# Designing a minibinder for a Buchnera nucleoside monophosphate kinase

The target is a nucleoside monophosphate kinase from Buchnera aphidicola, a type of enzyme that transfers phosphate between nucleotides. The site of interest is made mostly of helices and loops, with a mix of charged and nonpolar side chains.

The target's sequence: MKIILLGPPGSGKGTQANFIKNLFKIPIISASKLLKKKSKNESILEKKIQTYIKSGKLVPDEIITKMILKKIKNNVTNGFILDGFPRTIKQADSIESANIEINYILEFVISEENILKRITGRRIHLASGRTYHKIFSPPIQYGKDDITQELLSKREDDNETVTKKRIKEYEKYKLSILNFFKKNKKIKLVKINANNKINKISNFIKKVFIK

The starting binder, a helical miniprotein of 77 residues: DDDDDDDDDDAYKRFLKKKFKKQFRERFKEYGLPKDELELFLKMLDKYSKKLTSEELIALGKFFLDFIKALFIYGGD

The predicted pose of the binder on its target:
């Protein structure tokens, strides 16, 4: 089972990725997690700098592509979920060129209004990474983490301006990625109404995979 | 001529470093990226500025700007 997830920020894509992971016992390969790991490790970043200076060829998108393809090849037999990859035609072509057969592409469709509503209400306990939502998953005490009672924070990137820019970036690449893969009739393209509640989305996904 | 070229290159590298640092800060603010991650990019630019030619420093600065953009593009989940 080899799945690509497409969706804007706030679409609930990550929650459904975990649902699918548990249902089929296949790994999630996340471009954002892989990139963040490299951005925080000085020795890894230094090696990339020296390689880039010497050759001038590796850009961040190519670094991500190499990392993703390596993870995919280690999991070809069991299957996997791709989250945040591909985002360019070159990246999509790298999957096809590596003879990796994708079974499903799940497109999470959600209104900008609902994305903004989910993002503006999101709160995080920085030390633990626990997340809350003022309306959809509130803490027991307003503004405080349920376990430590420490104050909750808004993520620095959970503002309307940043979120709208991320939505625009997603819209730039979504259509080109869908058009690239729709030429392959073996791939099932599935639209998911992500405006629905999490359980309703999960039930729909389950029906898609389990007849 | 070589000695004069070395002095001009050092002055130009200081200019380039200041320009890239300003751009890194602007991008982190614009993209809402964590300030602790910014410090690593600033540190690495300082570390390598004396070791590189002006052309190599330009390439490094552009690579970091691309990397910062990738952190924004891929980090929205």
């Amino acid at each position: 089972m080899k799945i690509i997830l497409l969706g804007p920020p706030g679409s609930g894509k990550g929650t459904q990725a975990n649902f699918i992971k548990n249902l089929f016992k296949i790994p999630i390969i996340s471009a954002s997690k892989l990139l963040k790991k490299k951005s925080k490790n000085e020795s890894i970043l230094e090696k990339k700098i020296q390689t880039y200076i010497k050759s001038g060829k590796l850009v961040p998108d190519e670094i991500i592509t190499k990392m993703i393809l390596k993870k995919i090849k280690n999991n070809v037999t069991n299957g996997f979920i791709l989250d945040g990859f591909p985002r360019t035609i070159k990246q999509a072509d790298s999957i096809e060129s590596a003879n990796i057969e994708i079974n499903y592409i799940l497109e999470f469709v959600i209104s900008e209004e609902n994305i903004l509503k989910r993002i503006t209400g999101r709160r995080i306990h920085l030390a633990s990474g626990r997340t809350y939502h003022k309306i959809f998953s509130p803490p027991i005490q307003y503004g405080k983490d349920d376990i430590t009672q420490e104050l909750l924070s808004k993520r620095e990137d959970d503002n309307e301006t940043v979120t709208k820019k991320r939505i625009k970036e997603y819209e730039k690449y979504k259509l080109s990625i869908l058009n690239f893969f729709k030429k392959n009739k073996k791939i099932k393209l599935v639209k998911i109404n992500a405006n629905n509640k999490i359980n309703k989305i999960s039930n729909f996904i389950k029906k898609v995979f389990i007849k | 001529d070589d000695d004069d070229d070395d002095d001009d290159d050092d002055a130009y590298k200081r200019f380039l470093k200041k320009k890239f640092k300003k751009q890194f800060r602007e991008r982190f603010k614009e993209y809402g990226l964590p300030k602790d991650e910014l410090e690593l990019f600033l540190k690495m630019l300082d570390k390598y500025s004396k070791k590189l030619t002006s052309e190599e420093l330009i390439a490094l600065g552009k690579f970091f700007l691309d990397f910062i953009k990738a952190l924004f593009i891929y980090g929205g989940d």

Every structure and binding outcome here comes from a prediction model rather than an experiment. Each mutant is built on the current lead, the best binder so far, and compared with it. The first lead is the starting design, which the model cannot place confidently on the kinase.

## 1. What comes of changing proline 34 to glutamate, leucine 40 to tryptophan, leucine 52 to isoleucine and aspartate 77 to asparagine?

The mutant ranks about level with the start. Three substitutions fall in binder loops and the tryptophan in the second helix, but the docking stays too uncertain to assign them contacts. None is kept.

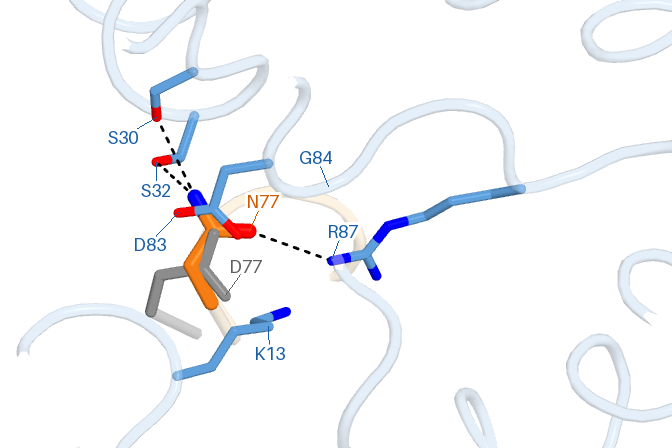
Aspartate 77 to asparagine, with the old side chain in gray, the new one in orange and target residues, including Lys13, Asp83 and Arg87, in blue. Throughout, dashed lines are the polar contacts of just the one model drawn; only those that persist from model to model count as bonds in the text.

## 2. What about leucine 40 to serine, leucine 60 to tryptophan, isoleucine 73 to glutamine and aspartate 77 to valine?

Predicted affinity holds steady. Two helical positions turn polar, one grows bulkier and the last residue loses its acidic side chain, yet no reliable binding mode emerges. The start remains the lead.

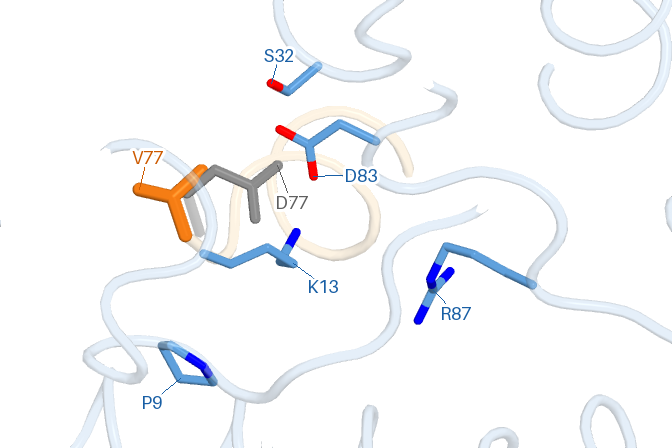
Aspartate 77 to valine, with the target's Pro9, Lys13 and Asp83.

## 3. How does the binder respond to leucine 33 to histidine, phenylalanine 67 to methionine and aspartate 77 to glutamine?

Its ranking is essentially unchanged, although contacts now appear. Met67, in the third helix, rests on the target's Leu35. In the loops, His33 grazes the target's Glu156, and Gln77 bonds backbone to backbone with its Gly10. These contacts bring no predicted gain, and the substitutions are dropped.

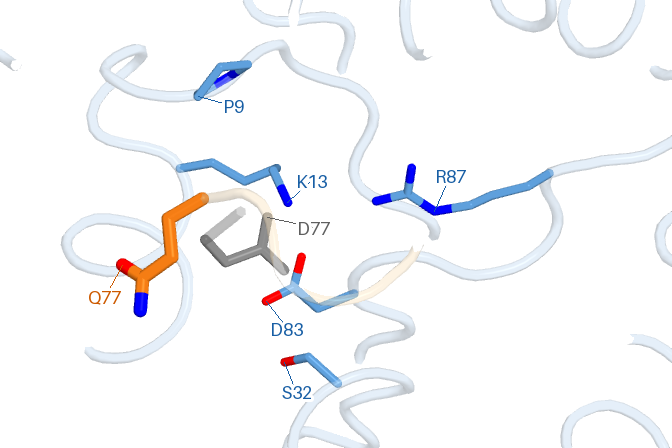
Aspartate 77 to glutamine, with the target's Lys13, Ser32 and Arg87.

## 4. What does glutamate 56 to glutamine do?

Predicted affinity stays where it was. Removing this negative charge from the third helix leaves the binder's placement unresolved, so the start stands.

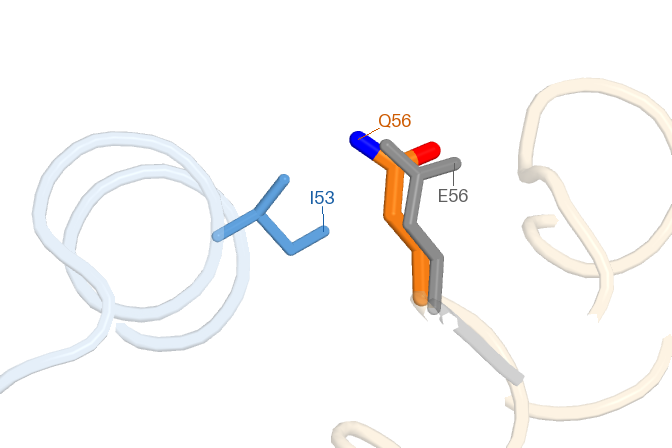
Glutamate 56 to glutamine, with the target's Ile53.

## 5. What follows from lysine 43 to glutamine, glutamate 56 to arginine, alanine 59 to valine and phenylalanine 64 to tyrosine?

This mutant ranks alongside the start and is set aside. It shifts charge on the second and third helices and modestly enlarges two side chains, with still no dependable interface to read.

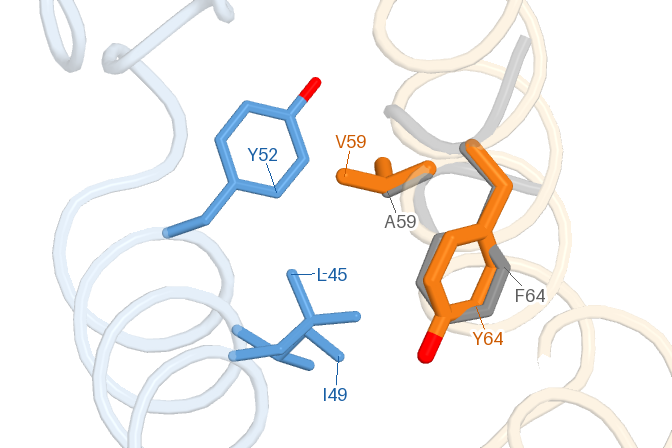
Phenylalanine 64 to tyrosine and alanine 59 to valine, with the target's Leu45, Ile49 and Tyr52.

## 6. What happens with lysine 47 to arginine?

The ranking hardly moves. One positive side chain replaces another on the second helix, the docking remains uncertain, and the lysine stays.

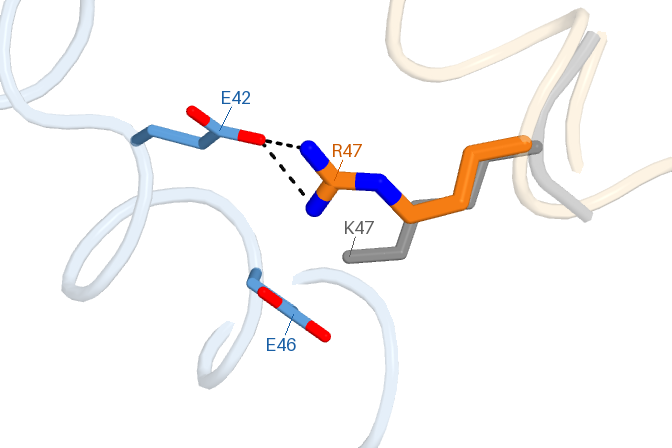
Lysine 47 to arginine, with the target's Glu42 and Glu46.

## 7. What comes of alanine 59 to methionine, leucine 60 to alanine, aspartate 66 to glycine and isoleucine 73 to tyrosine?

Predicted affinity rises sharply, and the third helix, which carries all four, takes up a defined position. Met59 lies against the target's Tyr52 and Ile53. Tyr73 packs against the target's Arg87, Glu169 and Tyr173, and hydrogen-bonds to that arginine through both backbone and side chain.

Ala60 only brushes the target's Ile49 and Ile53, and Gly66 its Pro60. Shrinking these two may let the helix approach while the larger residues anchor it, though no substitution can be credited alone. All four enter the new lead.

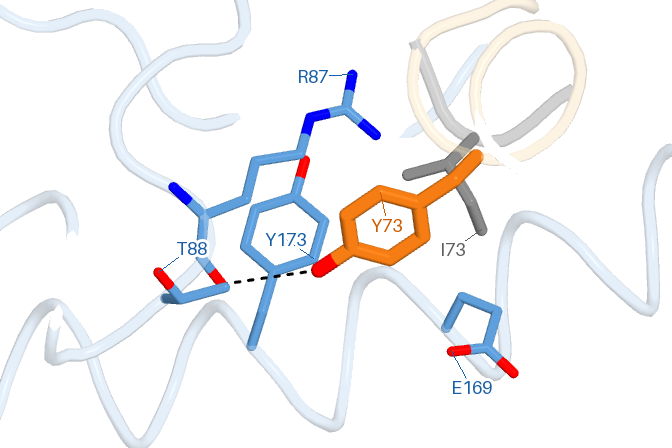
Isoleucine 73 to tyrosine, with the target's Arg87, Glu169 and Tyr173.

## 8. How about glycine 66 to tryptophan, tyrosine 73 to tryptophan and aspartate 77 to glutamine?

The mutant ranks worse and is discarded. Trp66 reaches the target's Leu58, Pro60, Ile63 and Ile64, but the binder's Phe63, Phe67 and Tyr74 each lose a contact in that area, which suggests crowding. Trp73 lacks the tyrosine's side-chain bond to the target's Arg87. Gln77 gives up the salt bridge to the target's Lys13, although it also escapes the like charge of Asp83.

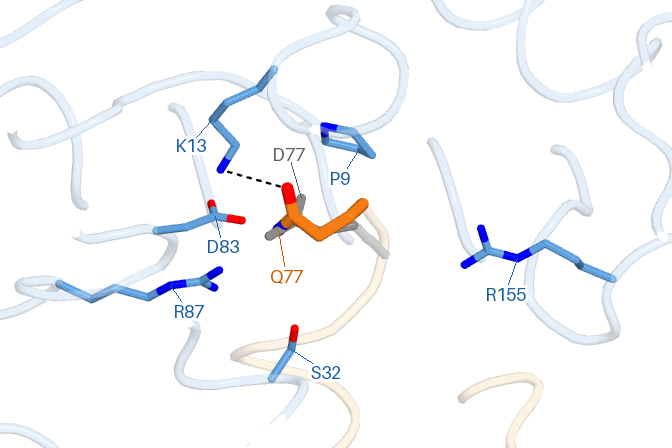
Aspartate 77 to glutamine, with the target's Lys13, Asp83 and Arg155.

## 9. What results from tyrosine 31 to proline, leucine 40 to tyrosine, phenylalanine 41 to leucine and tyrosine 48 to phenylalanine?

Predicted affinity falls steeply, so the lead is unchanged. Leu41 no longer reaches the target's Leu45, and the binder's Lys43 and Lys47 lose salt bridges to the target's Glu42 and Glu46, respectively. Tyr40 adds a hydrogen bond to the target's Ser39 and Phe48 picks up its Leu45, apparently without compensating. Pro31 may also distort the first helix, since proline has no backbone NH to donate.

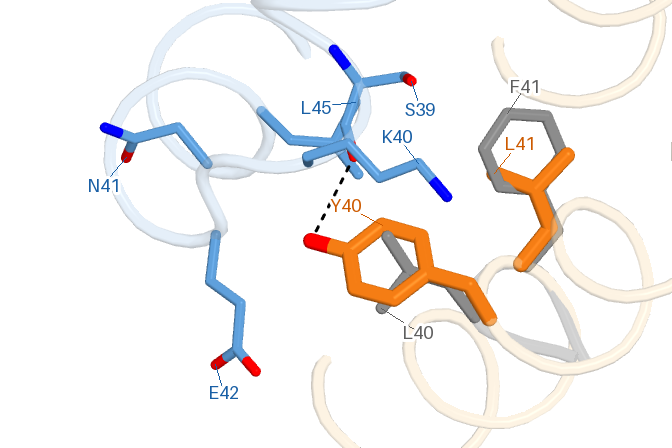
Leucine 40 to tyrosine and phenylalanine 41 to leucine, with the target's Ser39, Glu42 and Leu45.

## 10. What about glutamate 30 to arginine, methionine 44 to valine, lysine 47 to alanine and phenylalanine 64 to valine?

This combination ranks far worse and is not kept. Arg30 turns a salt bridge with the target's Lys165 into a meeting of positive charges, and Ala47 forfeits the bridges to its Glu42 and Glu46. The short Val44 also loses those glutamates, retaining only the target's Leu45, while Val64 still touches its Ile49. Lost charge pairing is a plausible cause, though smaller nonpolar side chains may contribute.

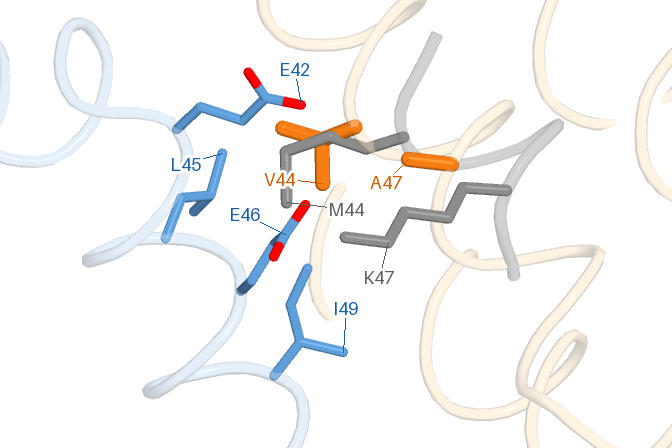
Methionine 44 to valine and lysine 47 to alanine, with the target's Glu42, Leu45 and Glu46.

## 11. What does lysine 47 to arginine do in the current lead?

Predicted affinity is about the same. Arginine makes the same salt bridges to the target's Glu42 and Glu46, suggesting that either positive side chain serves. The lead keeps its lysine.

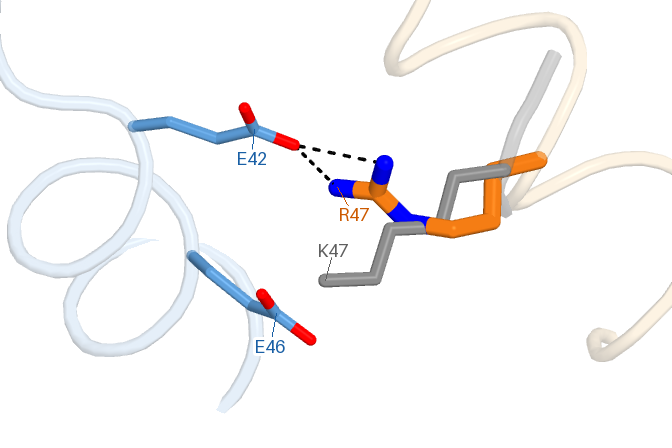
Lysine 47 to arginine, beside the target's Glu42 and Glu46.

## 12. What follows from glutamate 37 to tryptophan, lysine 47 to arginine, methionine 59 to alanine and leucine 71 to isoleucine?

Predicted affinity falls, and the mutant is dropped. Trp37 packs on the target's Lys36 and Lys40 but loses the glutamate's hydrogen bond to Ser39. Leu71 sat against the target's Leu35, Lys36 and Ser39, whereas Ile71, branched nearer its backbone, only skims Leu35 and Ser39. Ala59 keeps the methionine's partners with less surface to offer. Arg47 was neutral alone, so the cost probably lies among the other three.

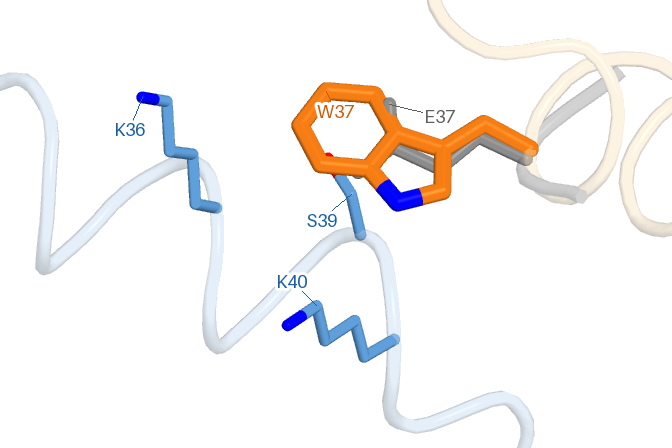
Glutamate 37 to tryptophan, with the target's Lys36, Ser39 and Lys40.

## 13. How does the binder fare with phenylalanine 67 to methionine?

It ranks better, and Met67 joins the lead. This third-helix position keeps the target's Leu35, Ser39 and Pro60 but lets go of Lys38 and Leu45, and the binder's Tyr73 loses some packing too. The contacts therefore don't explain the gain. Flexible methionine may simply fit more comfortably than a rigid ring, although it brought no gain as part of mutant 3, on the starting design.

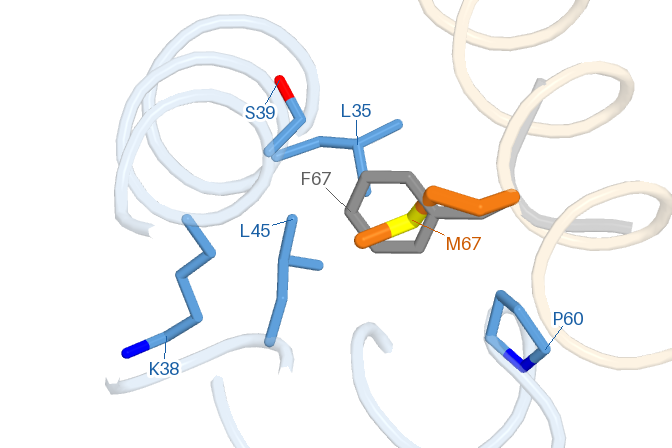
Phenylalanine 67 to methionine, with the target's Leu35, Ser39 and Pro60.

## 14. What happens with lysine 43 to arginine, methionine 44 to leucine and tyrosine 48 to leucine?

Predicted affinity rises, and all three second-helix substitutions are carried forward. Each keeps its partners on the target: Arg43 pairs with Glu42, Leu44 packs on Glu42, Leu45 and Glu46, and Leu48 on Glu46 and Ile49. The binder's Lys51 gains a salt bridge to the target's Glu46, while Lys47 loses its bridge to Glu42. The leucines may seat the helix more snugly, but the contacts leave the cause open.

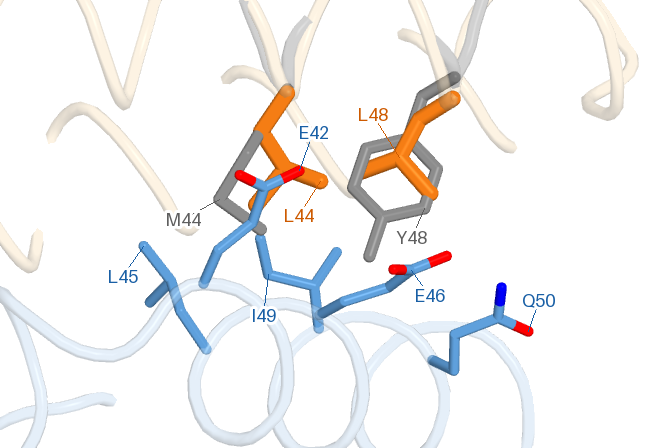
Methionine 44 to leucine and tyrosine 48 to leucine, with the target's Leu45, Glu46 and Ile49.

## 15. What comes of methionine 59 to tyrosine, phenylalanine 63 to tyrosine and phenylalanine 64 to tyrosine?

The mutant ranks far worse, and the model can no longer place it with confidence. In the lead, which stays, these third-helix residues cover a largely nonpolar target patch including Ile49, Tyr52, Ile53, Pro60 and Ile63. The tyrosines plausibly crowd it or bury hydroxyls without hydrogen-bond partners.

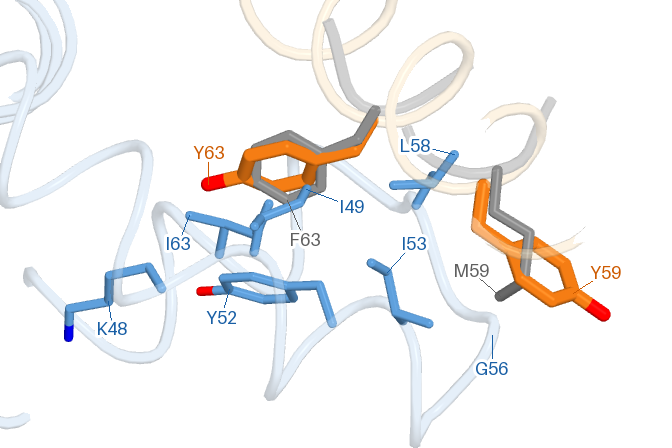
Phenylalanine 63 to tyrosine and methionine 59 to tyrosine, with the target's Ile49, Tyr52 and Ile53.

## 16. What results from glycine 32 to asparagine, glutamate 56 to leucine and tyrosine 73 to leucine?

Predicted affinity falls, leaving the lead in place. In the loop after the first helix, Asn32 trades glycine's backbone bond with the target's Asp157 for a bond to its Glu156. Leu56 touches the target's Ile53 just as glutamate did. Leu73 retains its backbone bond to the target's Arg87 but loses the ring's packing and side-chain bond there. The changes at 32 and 73 seem the likelier causes.

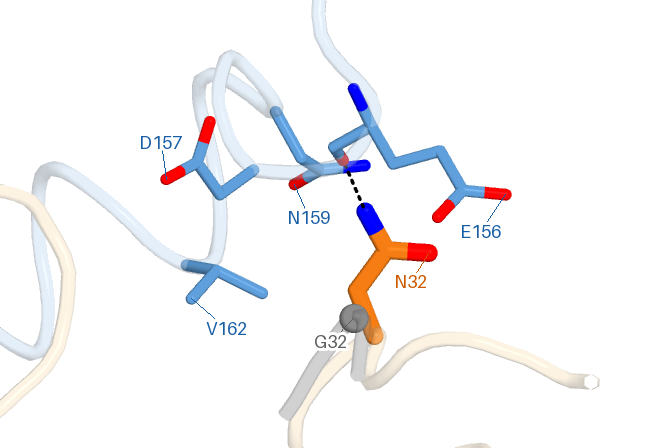
Glycine 32 to asparagine, with the target's Glu156, Asp157 and Asn159.

## 17. What does tyrosine 73 to tryptophan do on its own?

The ranking shows little change, so tyrosine stays. Trp73 keeps the backbone bond and packing with the target's Arg87 and reaches its Glu169 and Tyr173. The tyrosine hydroxyl thus looks dispensable when another large ring takes over. This also hints that the decline in mutant 8 came from position 66 or 77.

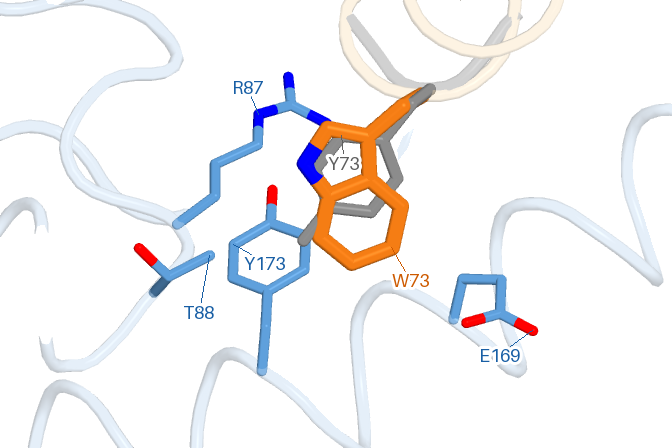
Tyrosine 73 to tryptophan, with the target's Arg87, Glu169 and Tyr173.

## What this kinase wants from a binder

The best design is mutant 14, which ranks far better than the start and has a confidently predicted interface. It carries Arg43, Leu44, Leu48, Met59, Ala60, Gly66, Met67 and Tyr73.

Its sequence: DDDDDDDDDDAYKRFLKKKFKKQFRERFKEYGLPKDELELFLRLLDKLSKKLTSEELIMAGKFFLGMIKALFYYGGD

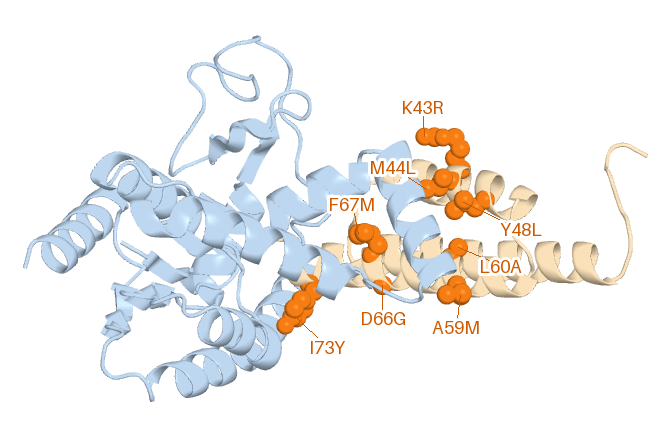
The final complex, with the target in pale blue, the binder in pale orange and side chains that differ from the start as orange spheres.

The predictions favor a nonpolar face on the binder's third helix. Met59, Phe63 and Phe64 cover the target's Ile49, Tyr52 and Ile53, Met67 and Leu71 meet its Leu35, and small residues at 60 and 66 appear to leave room. Position 73 accepts tyrosine or tryptophan against the target's Arg87. The binder's Phe72 and Tyr74 also make extensive contacts, though neither was varied.

On the second helix, the favored pattern is Phe41, Leu44 and Leu48 against the target's Leu45 and Ile49, with positive residues at 43, 47 and 51 facing its Glu42 and Glu46. Acidic binder residues at 30, 37 and 77 pair with the target's Lys165, Lys36 and Lys13, and the binder's Gly32 supplies a backbone bond to the target's Asp157.

The predictions disfavor mutants that break these charge pairs, shorten the side chains at 41, 44 or 59, put proline at 31 or tryptophan at 66, or line the nonpolar patch with tyrosines. Those changes came in groups, so their individual costs remain uncertain.